Designing a minibinder against a glucose-specific enzyme IIA

The target is the glucose-specific phosphotransferase enzyme IIA component from Priestia.

Target sequence: MVSFYALPHAKEIYAPIEGVIDSIFPTKHAFTMKTDSGISILVHIGTDTVQLEGIPFELSANEGDHVKSGDLLGTADFEYIKDKGKGIEVYVVFPELDDSKELTLTKRDRVSSQDIIGTI

Starting binder sequence: DKPARKLRIIFAFIVELIRYVEKFTIKELKEKLKIAKEFREIAKDIYENISPKKTALRALAMIFTEMLGFLIKRIKELIKEKKKKNN

Predicted structure:
Amino acid sequence: MVSFYALPHAKEIYAPIEGVIDSIFPTKHAFTMKTDSGISILVHIGTDTVQLEGIPFELSANEGDHVKSGDLLGTADFEYIKDKGKGIEVYVVFPELDDSKELTLTKRDRVSSQDIIGTI
Amino acid sequence: DKPARKLRIIFAFIVELIRYVEKFTIKELKEKLKIAKEFREIAKDIYENISPKKTALRALAMIFTEMLGFLIKRIKELIKEKKKKNN
């Protein structure tokens, strides 16, 4: 199972890869995508942030939307998250890939931490 | 192998709940509630017992434990709501 995280420095959350928005958690702190090749991705904003009941999270993307890498998906108020004592790491997880398979991702399946939170 | 396989199964279940939980019947919700509780305990056990060096699996186990906790609460609320409509 492959994962990494990015540390945000702006509120914007961008699509880490091209694909379809599959499922959005009710509190909007997490969502899933499927790539065009059918690989599942979980994006989870922060740690223990489900307990914030959606307050700091806004998603403009909808389930079923096809998005390109770098498309704006929404925002998270990371200052609010920090003020509530929660971690602000943005996790990108590939539940179906093991450590040996991360090298087999196609060019279109690549993920950049800067694409999740934007470039400074 | 076994923690990662368990977490993949739990991931598929979480996605199914997010997609359909509002549409399940009371019977289906009761079935999903039982499974969700079992899967939450499995995820929690993985989080507590996996090597700290397996940072990805450990983080995912923590995330799934918390997401399932929320979904369990939501399932219980929906069962109560649907029972009231049947009265």

Every structure and binding outcome described here is computed, not measured.

The first design combines p.Glu66Leu and p.Met67Arg in the binder's third helix. In the starting baseline, Glu66 hydrogen-bonds to the backbone of target Asp48, and Met67 rests against target Phe25. Does binding survive these substitutions intact? No, it is predicted to weaken greatly, and no reliable bound arrangement emerges. Losing the hydrogen bond or putting a charge into a nonpolar contact could each be responsible. Neither substitution is kept.

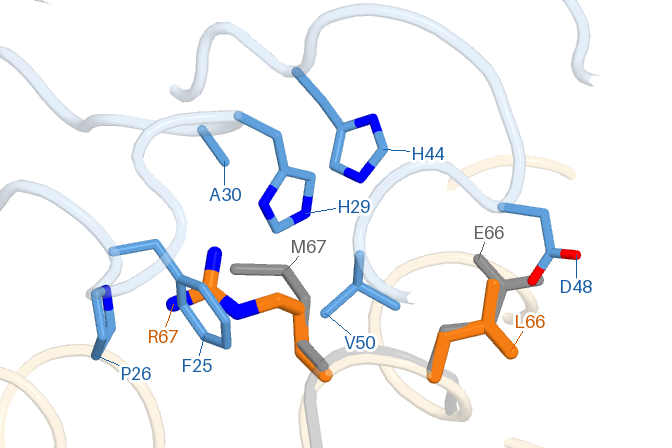
Substitutions p.Glu66Leu and p.Met67Arg are overlaid on the baseline pose near target Phe25, His44 and Asp48, with old side chains gray, new ones orange and target residues blue. Each close-up shows one of several predicted models, with close polar atoms joined by dashes; the discussion ignores those that don't recur across predictions.

Binder Phe70, further along that helix, lies against target Phe25, Pro26, Thr27 and Val50. After p.Phe70Leu, how well does this binder bind? Probably far less well than before. The design cannot be placed on the target with any certainty, which suggests that leucine, though hydrophobic, is too small to replace a flat ring on this patch.

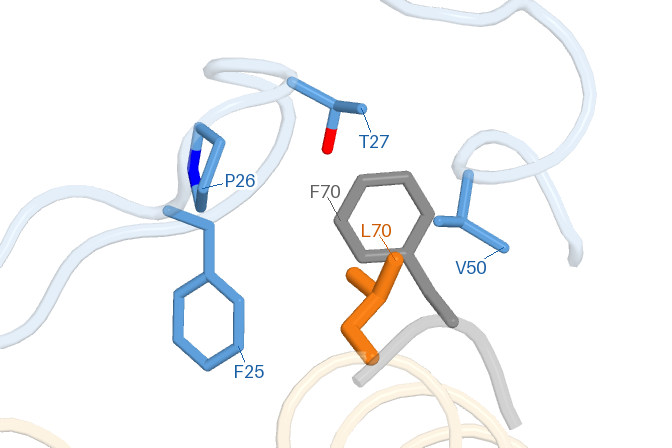
Substitution p.Phe70Leu is shown with target Phe25, Pro26, Thr27 and Val50.

While bonding to the backbone of target Asp48, binder Glu66 also sits near that residue's negative charge. Would p.Glu66Arg make the binder better? Probably not; it looks much worse, with no dependable model of the complex. Opposite charges can attract, but arginine cannot accept a backbone hydrogen bond as glutamate can, and that bond may matter more.

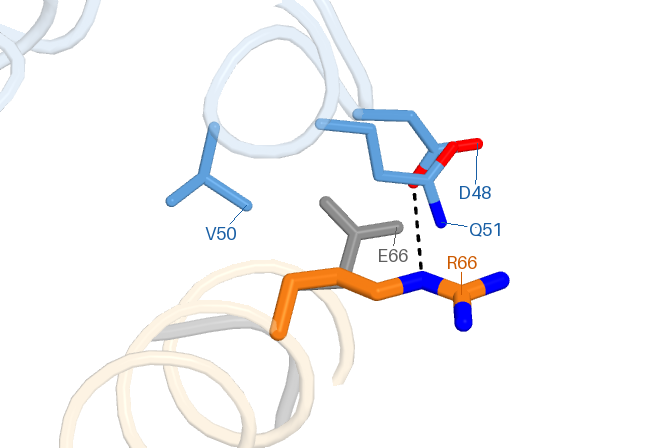
Substitution p.Glu66Arg is shown with target Asp48, Val50 and Gln51.

The next design pairs p.Asp1Ser, at a binder terminus with no lasting target contact, with p.Phe70Trp, on the patch around target Phe25 and Val50. Does the pair compromise binding relative to the baseline? No, it is a large predicted improvement, and both substitutions enter the baseline. Trp70 retains the phenylalanine's contacts and adds a hydrogen bond to target Glu53, while Ser1 remains unengaged. The broader ring and its NH donor are the likely explanation, although neither substitution is tested alone.

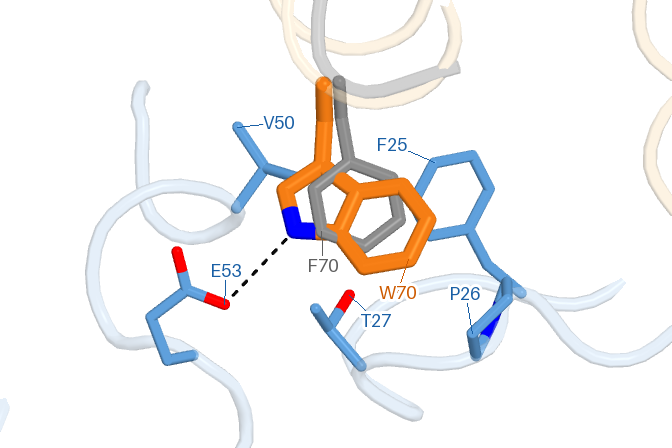
Substitution p.Phe70Trp is shown with target Phe25, Pro26, Thr27, Val50 and Glu53.

Neighbouring binder residue Leu71 touches target Phe25. How would you characterise the impact of p.Leu71Trp on the bound state? The modelled bound state is stabilised, and Trp71 is carried forward. It reaches target Pro26 as well as Phe25. Aromatic rings often sit well against proline, so fuller coverage of this loop plausibly explains the gain.

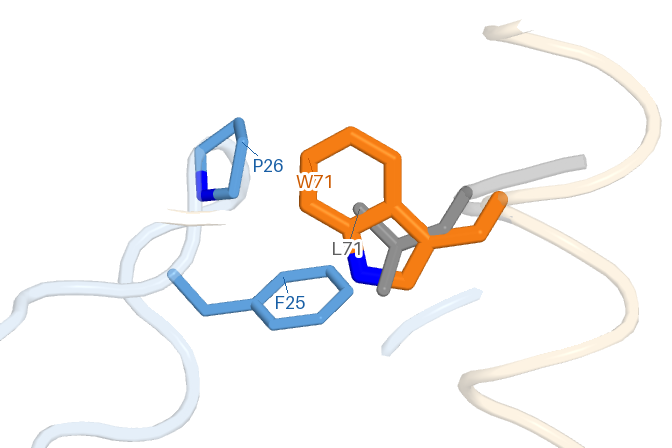
Substitution p.Leu71Trp is shown with target Phe25 and Pro26.

In this baseline, Arg8 in the binder's first helix touches target Pro95, and binder Met67 nestles among target Phe25, His29 and His44. Is p.Arg8Ala together with p.Met67Arg affinity-enhancing, affinity-reducing or affinity-neutral? Strongly affinity-reducing, by prediction, and the binder finds no convincing position. Both designs containing Arg67 fare badly, hinting that a charge is unwelcome there, but each carries another substitution that could share the blame.

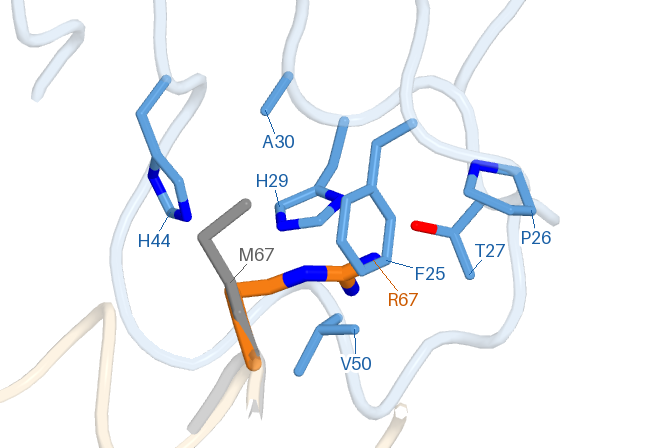
Substitution p.Met67Arg is overlaid on the baseline pose near target Phe25, His29 and His44.

Phe11, in the binder's first helix, contacts target Thr32, Ser40 and Leu42 on the strands, and Pro95 in a loop. Does binding survive p.Phe11Ile intact? No, it is expected to weaken sharply. Ile11 holds on to Leu42 and Pro95 but loses Thr32 and Ser40, apparently because a short, branched side chain cannot span the surface that the ring covers.

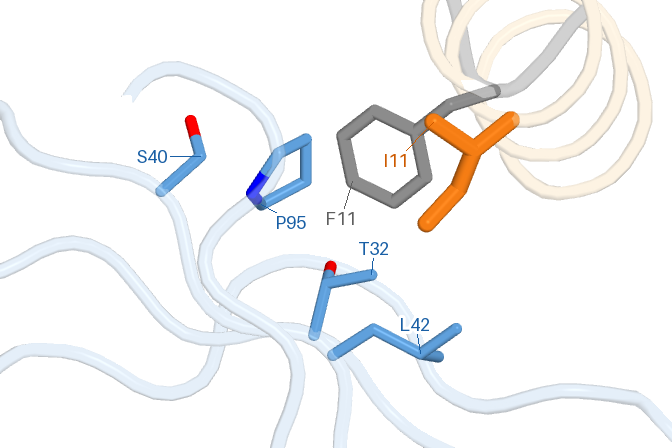
Substitution p.Phe11Ile is shown with target Thr32, Ser40, Leu42 and Pro95.

Binder Glu66 still leans on target Asp48 and bonds to its backbone. After p.Glu66Ile, how well does the design bind? Probably much less well than the baseline. Ile66 stays against Asp48 but makes no hydrogen bond. Relief from the repulsion between two acids seems a poor exchange for that bond.

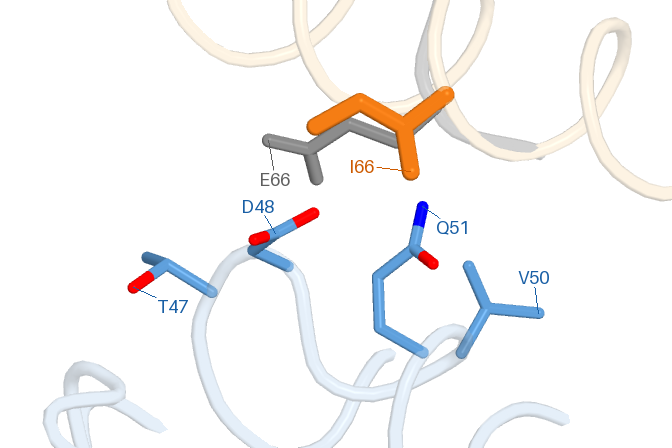
Substitution p.Glu66Ile is shown with target Thr47, Asp48, Val50 and Gln51.

Val15, in the binder's first helix, only grazes target Asp22, Ser23 and Thr32. Would p.Val15Leu make the binder better? Probably, yes, and Leu15 joins the baseline. Its own contacts remain just as light, but nearby binder Arg19 gains a hydrogen bond to target Ser23. The benefit may therefore be indirect, arising from a small change in how the helix sits.

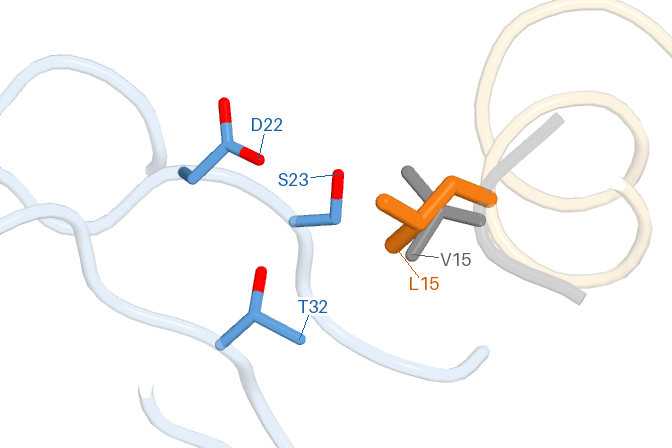
Substitution p.Val15Leu is shown with target Asp22, Ser23 and Thr32.

With p.Glu66Asn, a shorter, neutral amide replaces the binder acid that bonds to the backbone of target Asp48. Does this compromise binding relative to the baseline? Yes, predicted binding suffers. Asn66 does hydrogen-bond to Asp48, while elsewhere binder Phe11 trades target Ser40 for Leu42, and binder Ala56 meets target Ile120. Keeping a polar link may limit the damage compared with isoleucine, but asparagine probably cannot reproduce glutamate's reach and geometry.

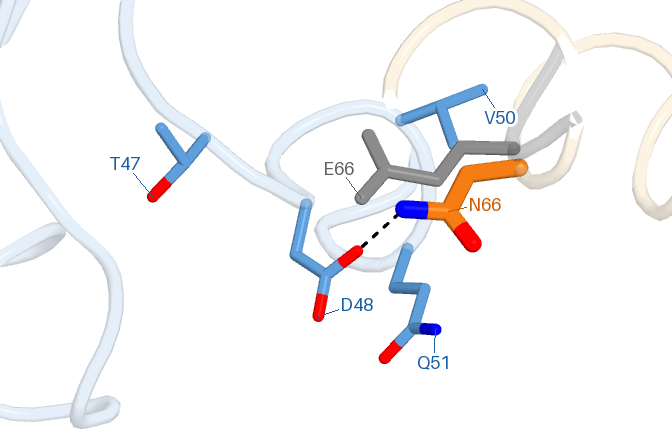
Substitution p.Glu66Asn is shown with target Thr47, Asp48, Val50 and Gln51.

Leu60, in the binder's third helix, fits against target Met1, Val93 and Pro95. What does p.Leu60Phe do to the bound state? The computed bound state is destabilised. Phe60 adds target Phe94, and binder Leu7 and Arg8 pick up target Met1, but binder Phe11 loses target Ser40. The extra bulk may nudge the binder into a poorer fit despite the added contacts.

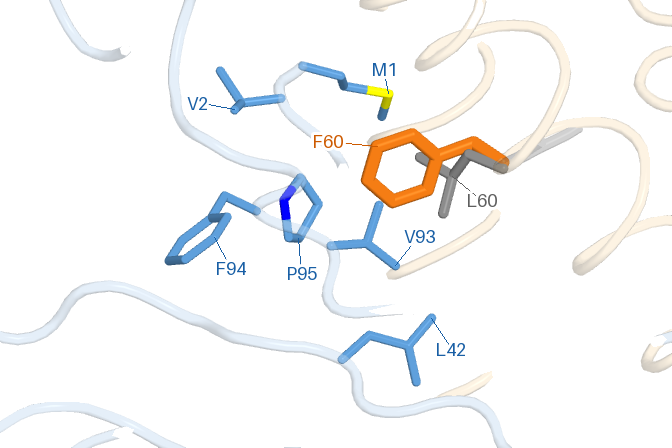
Substitution p.Leu60Phe is shown with target Met1, Val93, Phe94 and Pro95.

Binder Arg8 now lies against target Glu96. Would you categorise p.Arg8Tyr as affinity-enhancing, affinity-reducing or affinity-neutral? It is predicted to be affinity-reducing. Tyr8 touches both Pro95 and Glu96 on the target, so lost packing does not explain the result. A positive charge may simply suit this acidic loop better.

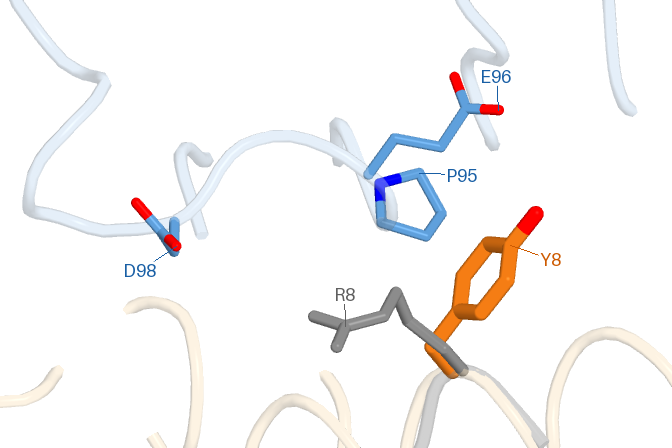
Substitution p.Arg8Tyr is shown with target Pro95, Glu96 and Asp98.

Lys54 sits in a binder loop and has no persistent partner on the target. Does binding survive p.Lys54Val intact? Yes, predicted binding is about the same. Val54 merely brushes target Asp99, as befits a position that probably contributes little. With nothing gained, the baseline keeps Lys54.

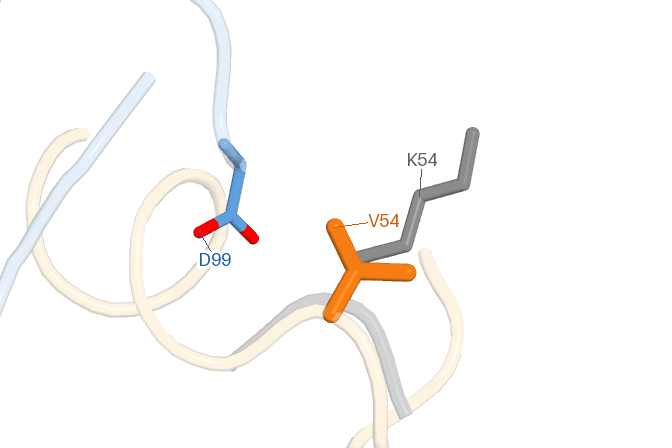
Substitution p.Lys54Val is shown with target Asp99.

Another design makes p.Leu60Tyr, where the binder's leucine meets target Met1, Val93 and Pro95. How well does it bind? Probably far less well than before. Tyr60 reaches target Val2 and Ser3 and hydrogen-bonds to the Val2 backbone, but it gives up Pro95. Contacts along the binder's first helix shift too, with Phe11 again leaving target Ser40. Both aromatic replacements thus suggest a space best suited to leucine, where even a new hydrogen bond cannot pay for the disturbance.

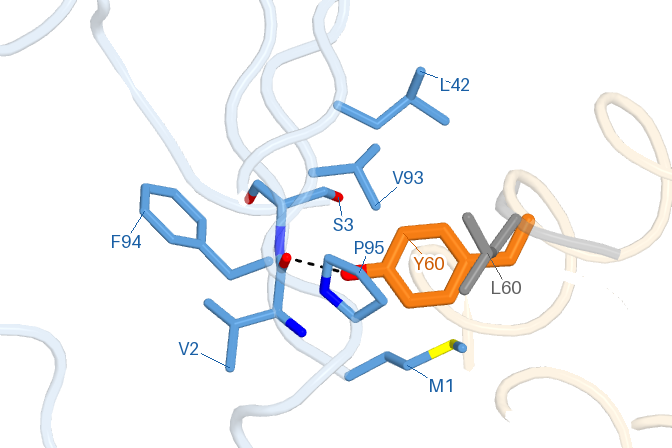
Substitution p.Leu60Tyr is shown with target Met1, Val2, Ser3, Val93 and Pro95.

Binder Arg19 forms a salt bridge with target Asp22 and a hydrogen bond with target Ser23, while Ala56, in the binder's third helix, touches target Met1 and Ser3. Would p.Arg19His with p.Ala56Ile make the binder better? Probably not; it looks far worse. His19 bonds to Ser23 and the Asp22 backbone, but the salt bridge is gone, and Ile56 exchanges target Met1 for Phe4. The missing charge pair, the added bulk or both could be at fault.

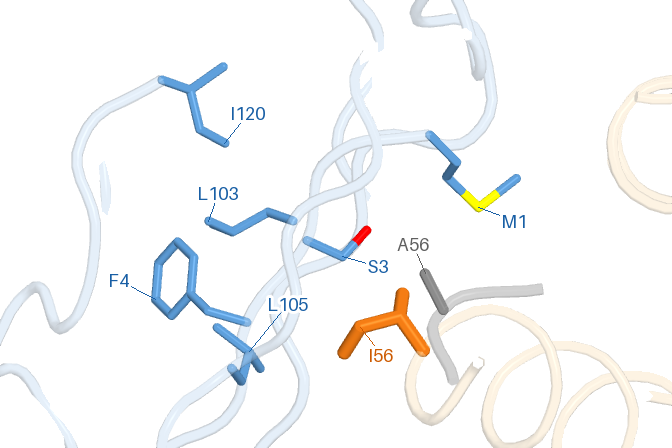
Substitution p.Ala56Ile is shown with target Met1, Ser3, Phe4 and Ile120.

In the binder's first helix, Ala4 makes no regular contact, and Phe11 currently touches target Thr32, Ser40, Pro95 and Glu96. Do p.Ala4Asn and p.Phe11Trp together compromise binding? Yes, the prediction is poorer than for the baseline. Asn4 skims target Met1 and Asp98, Trp11 gains target Leu42 but loses Ser40 and Glu96, and binder Ile18 parts from target Ser23. The larger ring may displace the helix, though its effect cannot be separated from that of Asn4.

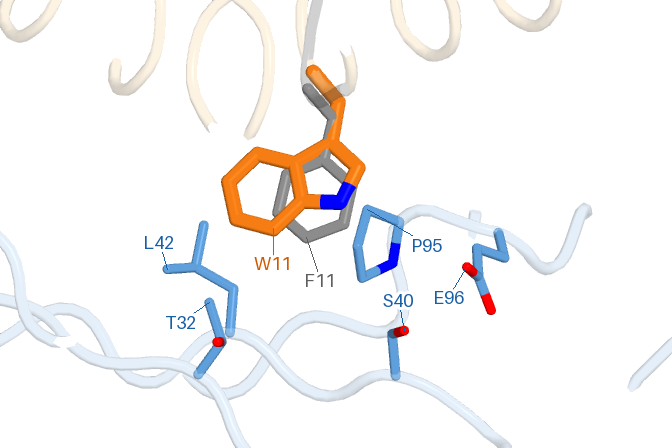
Substitution p.Phe11Trp is shown with target Thr32, Ser40, Leu42, Pro95 and Glu96.

Binder Trp70 covers target Phe25, Pro26, Thr27 and Val50 and bonds to target Glu53. How does p.Trp70Arg affect the bound state? The modelled bound state is severely destabilised, leaving no trustworthy placement. Arginine could in principle pair with Glu53, but it presumably cannot replace a broad aromatic face on this largely nonpolar patch.

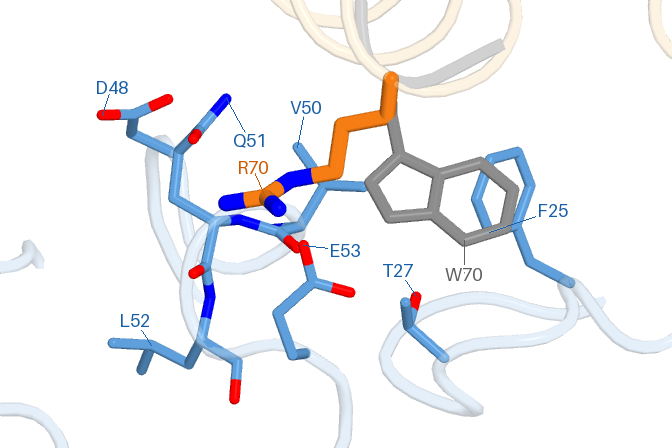
Substitution p.Trp70Arg is overlaid on the baseline pose near target Phe25, Thr27, Val50 and Glu53.

The best design overall carries p.Asp1Ser, p.Val15Leu, p.Phe70Trp and p.Leu71Trp. It is predicted to bind far better than the start, and its interface is modelled with confidence.

Its sequence is: SKPARKLRIIFAFILELIRYVEKFTIKELKEKLKIAKEFREIAKDIYENISPKKTALRALAMIFTEMLGWWIKRIKELIKEKKKKNN

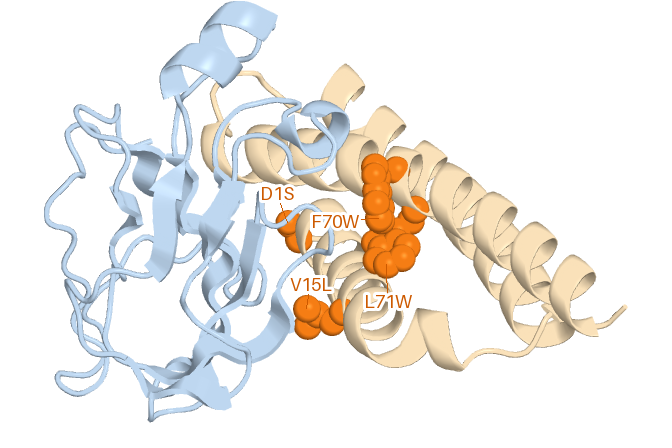
The whole final complex shows the target in pale blue, the binder in pale orange and the side chains that differ from the start as orange spheres.

The predictions favor a binder whose third helix covers the target's Phe25 and Pro26 loop with large aromatic side chains: tryptophan at 70, where it also bonds to target Glu53, and at 71. They favor glutamate at binder position 66 for its reach to the target Asp48 backbone, leucine at 60 and, less certainly, methionine at 67. On the binder's first helix they favor arginine at 8, phenylalanine at 11 and leucine at 15, while support for Arg19 and a small residue at 56 comes only from a paired substitution. They argue against leucine or arginine at 70, aromatic bulk at 60, isoleucine at 11, and removing Glu66 merely because another acid lies nearby.